# Side-chain changes in an antibody Fv designed against an Opitutae nucleotidyltransferase

The target, possibly a single domain of the enzyme, has the sequence: MLPPLTEQQIESACREFSVRQLYAFGSIATGKATPQSDVDLLVEFERDGFEGAFEQFMGFKERMEIILNRPVDLVTAKRFRNPYFQQAVEEEKKLIYAA

The starting Fv pairs a heavy chain (HC) with a light chain (LC): VH: EVQLQESGPSLVKPSQTLSLTCSVTGDTKLVYLLSWIRKFPGNKLEYMGYIGLFDDTYYHPSLKSRISITRDTSKNQHYLQLSSVTTEDTATYYCANAYGGYWGEGTLVTVSA VL: DIVLTQSPATLSVTPGDSVSLSCRASQSIDDSLHWYQQKSHESPRLLIKYTSTLLSGIPSRFSGSGSGTDFTLSINSVETEDFGMYFCQQRKTDLSTFGGGTKLEIK

Numbering is sequential along each chain, and residues without an HC or LC label belong to the target. The site spans the N-terminal loop, a helix bearing E7, Q8, E11 and R15, a nonpolar patch around I28, and the C-terminal strand containing L95 and I96. All structures and shifts in binding come from computation, not experiment. Each variant is built on and compared with the baseline, the highest-ranking design so far.

## 1. HC L30→N

HC L30, in CDR-H1, rests against L95. With asparagine in its place, the design is predicted to bind worse. HC N30 still meets L95, but a polar amide is probably a poorer partner for that leucine.

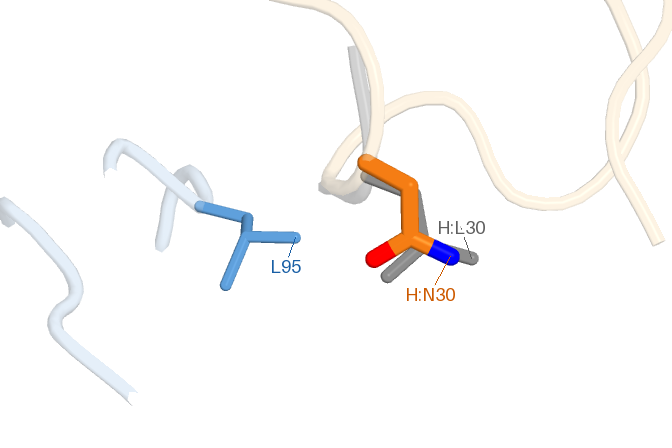
HC L30→N beside L95, with the old side chain gray, the new one orange and the target blue. In every panel, a dashed line is a polar contact in that particular model; a bond that most other predictions lack is treated as absent in the text.

## 2. HC L34→F, HC D56→L and LC K92→L

HC L34 has no lasting target contact, HC D56 in CDR-H2 lies near the like-charged E7, and LC K92 grazes Q8. The variant ranks about level with the baseline, which is kept.

None of the new side chains gains a contact. The charge near E7 is gone, but HC L53 loses I28 and HC F54 loses L68, so gains and losses may cancel.

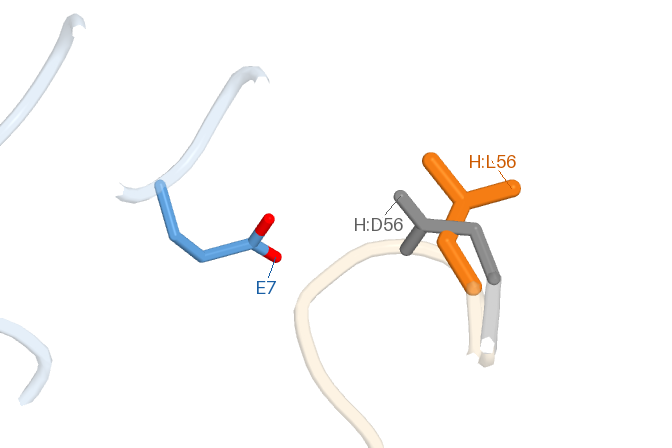
HC D56→L near E7.

## 3. HC L33→W, HC G52→A and LC Y50→F

HC L33 lies against I96, and HC G52 just brushes E7. LC Y50, in CDR-L2, hydrogen-bonds to E11 and leans on R15. The modelled interaction gets much weaker.

No reliable binding mode emerges. Added HC bulk could crowd the interface, and phenylalanine lacks tyrosine's hydrogen-bonding hydroxyl, but these effects cannot be separated.

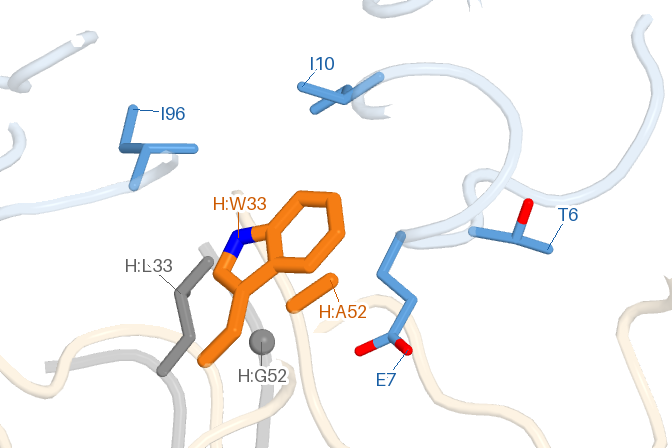
HC L33→W and HC G52→A with T6, E7, I10 and I96.

## 4. HC F54→Y and HC Y99→M

HC F54 nestles among I28, V39, L68 and R70, while HC Y99 in CDR-H3 only skims E11, L95 and A98. The pair is computed to be strongly unfavorable, and the Fv cannot be placed with confidence. A hydroxyl may fit poorly in the largely nonpolar pocket, though losing the HC Y99 ring could matter as much.

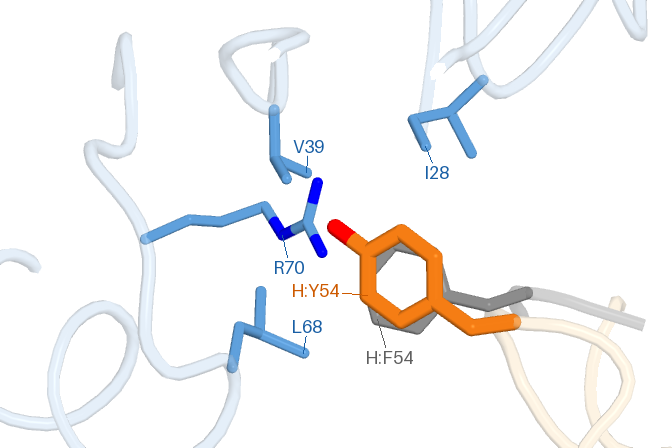
HC F54→Y among I28, V39, L68 and R70.

## 5. HC Y32→P and HC L53→P

HC Y32 hydrogen-bonds to the I28 backbone and lies along K94. HC L53 touches I28 and bonds to E7 through its own backbone. This variant ranks far lower, with no dependable complex. Proline has neither a hydroxyl nor a backbone NH to donate, and it may distort either loop.

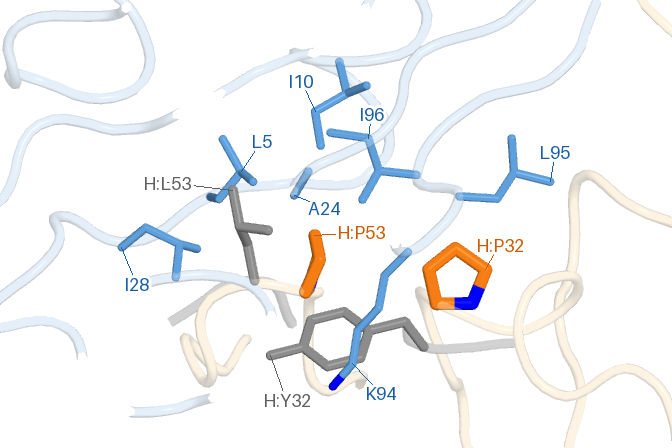
HC L53→P and HC Y32→P near I10, I28, K94 and I96.

## 6. HC L53→F

Here the leucine next to I28 and E7 is changed alone. Predicted binding is far worse, and the Fv's position becomes uncertain. Since phenylalanine is also hydrophobic, the likely problem is shape: a broad, rigid ring may not fit where leucine does.

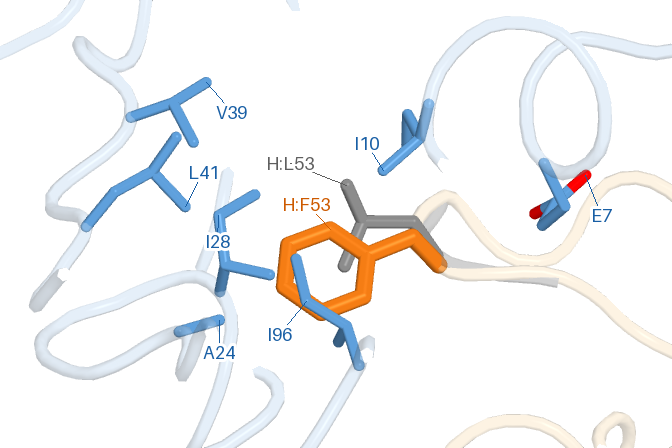
HC L53→F laid onto the baseline's pose, near E7, I10, I28 and I96.

## 7. HC D56→Y

Tyrosine replaces the aspartate whose negative charge sits near E7. The modelled interaction gets stronger, and this variant becomes the baseline.

HC Y56 lightly touches L2 and P4, and HC F54 gains L2 while losing L68. HC Y50 loses L5, and HC L53 leaves I28. Relief of repulsion may help, but leucine also removed the charge in variant 2 without net gain. Unless the other changes there masked a benefit, the ring probably contributes too.

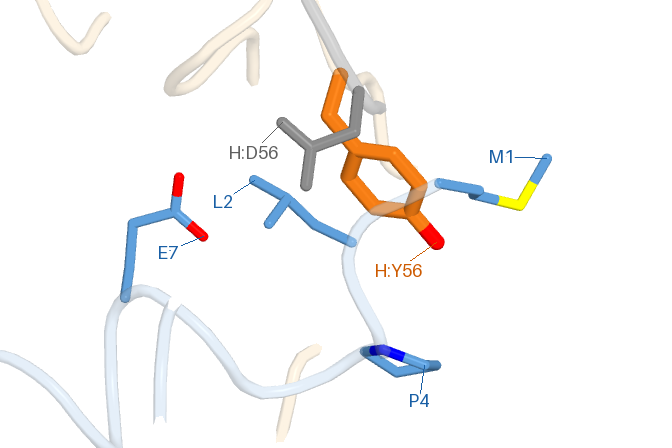
HC D56→Y with M1, L2, P4 and E7.

## 8. HC G52→S and LC R91→S

HC G52 sits at the edge of E7, and LC R91 in CDR-L3 forms a salt bridge with E11. The double change ranks far below the baseline and yields no trustworthy arrangement. Serine cannot replace arginine's charge or reach, although a side chain at HC 52 could be harmful in itself.

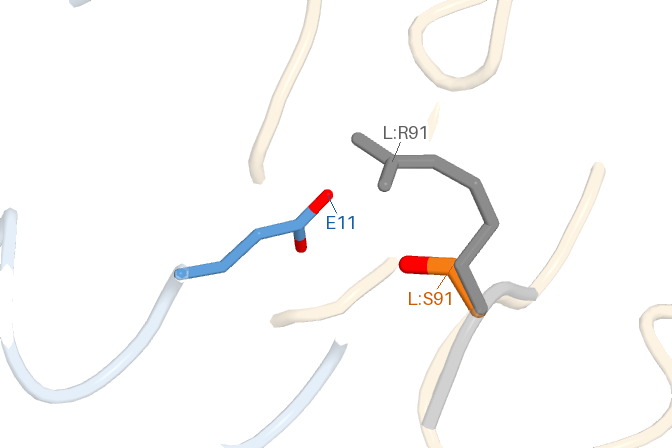
LC R91→S laid onto the baseline's pose, opposite E11.

## 9. HC G52→L, HC Y56→F and HC Y99→M

HC G52 grazes E7, and HC Y56 grazes L2 and P4. In this baseline, HC Y99 presses on E11 and I96 and hydrogen-bonds to the I96 backbone. The variant is predicted to bind much worse, and its placement is unresolved. Crowding at HC 52 and loss of the HC Y99 hydrogen bond are both plausible causes.

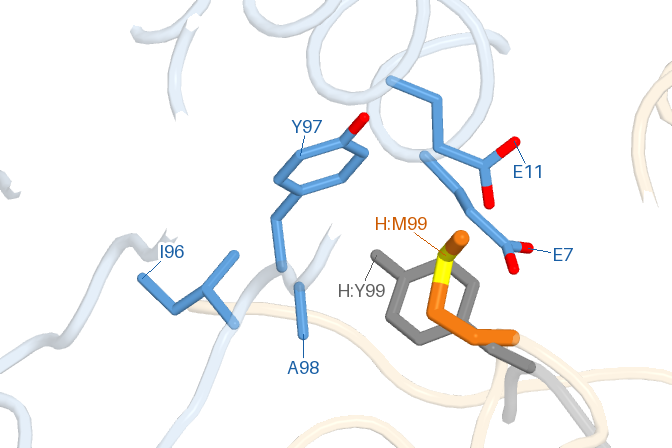
HC Y99→M with E7, E11, I96, Y97 and A98.

## 10. HC L53→D and HC Y56→F

HC L53 now lies against I96 while keeping its backbone bond to E7, and HC Y56 skims the N-terminal loop. Together the changes are computed to be highly unfavorable, leaving no credible complex. Aspartate would put a charge against nonpolar I96 and near acidic E7, which seems costlier than removing a peripheral hydroxyl. HC Y56→F is never tested alone, however.

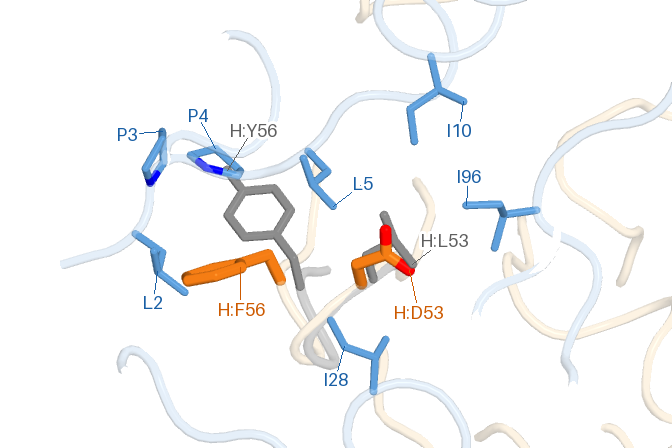
HC L53→D and HC Y56→F near L2, P4, I10, I28 and I96.

## 11. HC Y50→H and LC D31→G

HC Y50 rests on E7, and LC D31 in CDR-L1 makes a salt bridge with R15. The modelled interaction gets weaker.

HC H50 hydrogen-bonds to E7, HC Y32 gains I96 and HC Y99 gains Y97, but LC G31 makes no stable contact. The lost salt bridge, the smaller ring or both may outweigh those additions.

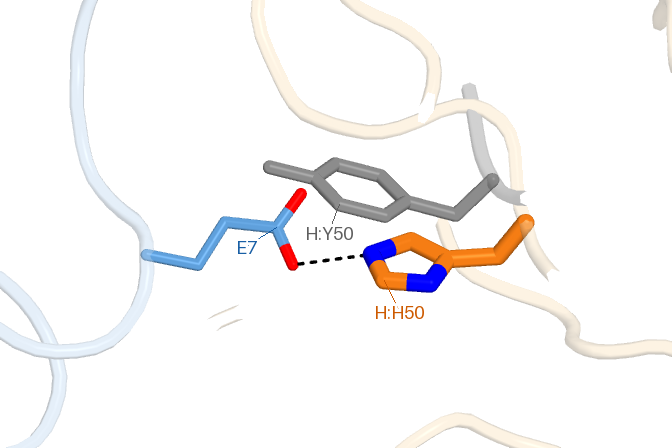
HC Y50→H beside E7.

## 12. HC L30→N and LC D94→G

HC L30 touches L95, while LC D94 in CDR-L3 lies against L5 and hydrogen-bonds to its backbone. The variant ranks higher, so both changes enter the baseline.

HC N30 stays on L95, and the LC G94 backbone bonds to Q8. HC Y58 gains L5, HC Y99 gains Y97 and LC Y50 adds packing on E11, while HC F54 loses L2. Because HC L30→N alone ranked lower, albeit on an earlier baseline, glycine is the likelier source of the gain, perhaps by letting the loop settle against the helix.

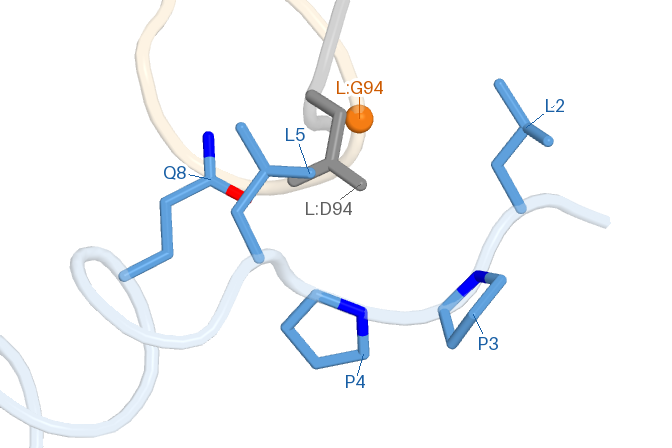
LC D94→G with L2, P3, P4, L5 and Q8.

## 13. HC A98→V, LC S32→Y and LC Y50→H

Neither HC A98 nor LC S32 contacts the target consistently. LC Y50 lies across E11 and R15 and hydrogen-bonds to E11. This design is predicted to bind better and takes over as the baseline.

LC Y32 covers E11 and R15 and hydrogen-bonds to R15. LC H50 retains the E11 bond and the R15 contact, HC V98 stays clear of the target, and LC R91 loses a backbone bond to Q8. The new tyrosine offers a plausible explanation, since a polar aromatic suits long charged side chains, but no variant isolates it.

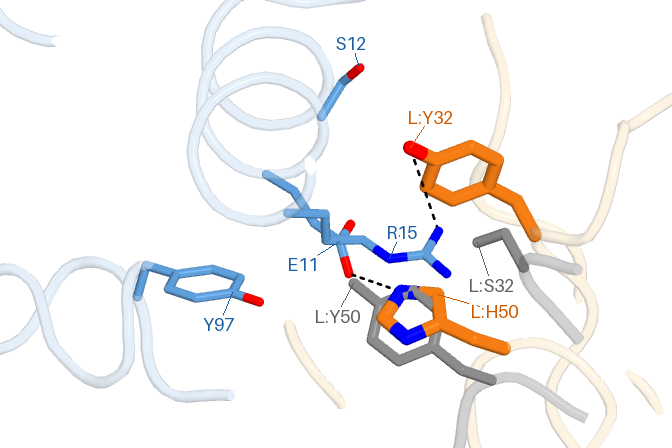
LC Y50→H and LC S32→Y with E11, S12, R15 and Y97.

## 14. HC L33→Y, HC G52→T and LC D31→S

The original residues contact I96, brush E7 and pair with R15, respectively. The combination ranks far lower, and no convincing binding mode remains. It adds bulk at the same HC positions as variant 3 and also removes a salt bridge, so the cause is ambiguous.

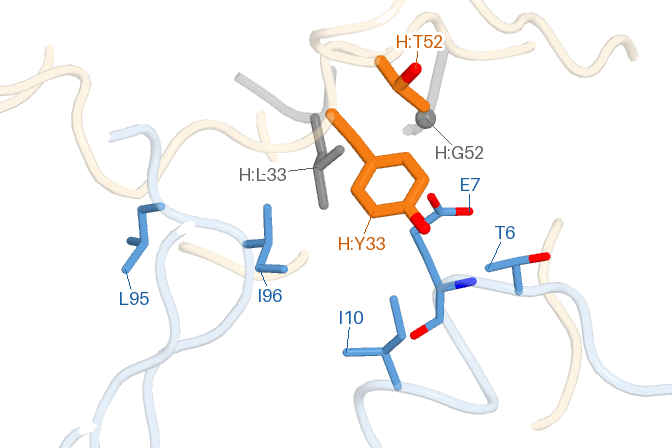
HC L33→Y and HC G52→T laid onto the baseline's pose, near T6, E7, I10, L95 and I96.

## 15. HC Y99→I

HC Y99 contacts E11, I96 and Y97 and hydrogen-bonds to the I96 backbone. With isoleucine, the modelled interaction gets much weaker.

HC I99 touches L95 and I96 but cannot make that bond. LC R91 also loses its E11 salt bridge, though it regains the Q8 bond. Tyrosine therefore seems to link helix and strand while supporting a neighboring charge pair, consistent with the low ranks of both methionine variants.

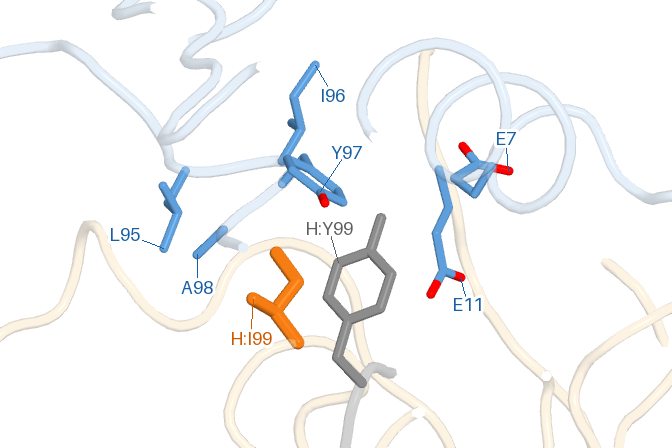
HC Y99→I with E7, E11, L95, I96, Y97 and A98.

## The final design and the target's preferences

Variant 13 is the best overall. It ranks far above the start, has a confidently modelled interface, and carries HC L30→N, D56→Y and A98→V with LC S32→Y, Y50→H and D94→G.

Its sequence is: VH: EVQLQESGPSLVKPSQTLSLTCSVTGDTKNVYLLSWIRKFPGNKLEYMGYIGLFDYTYYHPSLKSRISITRDTSKNQHYLQLSSVTTEDTATYYCANVYGGYWGEGTLVTVSA VL: DIVLTQSPATLSVTPGDSVSLSCRASQSIDDYLHWYQQKSHESPRLLIKHTSTLLSGIPSRFSGSGSGTDFTLSINSVETEDFGMYFCQQRKTGLSTFGGGTKLEIK

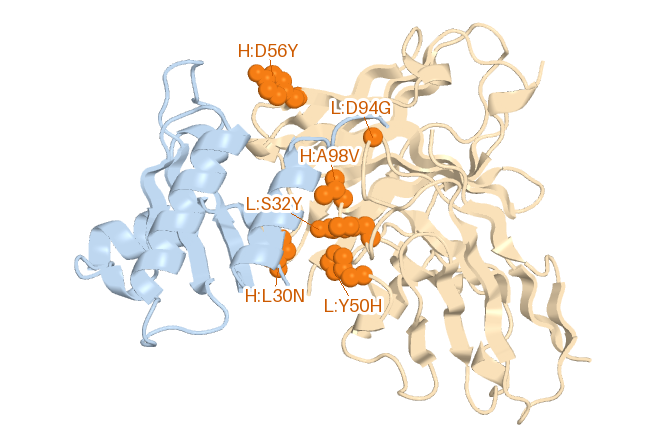
The final complex, with the target pale blue, the binder pale orange and side chains that differ from the start as orange spheres.

Along the helix, the predictions favor complementary charges and polar aromatics: LC R91 and LC H50 at E11, LC D31 and LC Y32 at R15, and HC Y50 at E7. Glycine at LC 94 appears to suit the approach to Q8, and tyrosine is preferred to aspartate at HC 56.

At I28 and the C-terminal strand, they favor closely fitting nonpolar side chains, HC L33, HC L53 and HC F54, alongside hydrogen bonds to the target backbone from HC K29, HC Y32 and HC Y99. The clearest evidence, from single changes, supports leucine at HC 53 and tyrosine at HC 99. HC N30 is retained without evidence that it helps.

The predictions argue against a ring or charge at HC 53, an aliphatic residue at HC 99 and, less directly, loop prolines at HC 32 or 53, larger residues at HC 33 and loss of either salt bridge. Every replacement of HC G52 ranks far lower, always alongside other changes, so glycine remains the cautious choice there.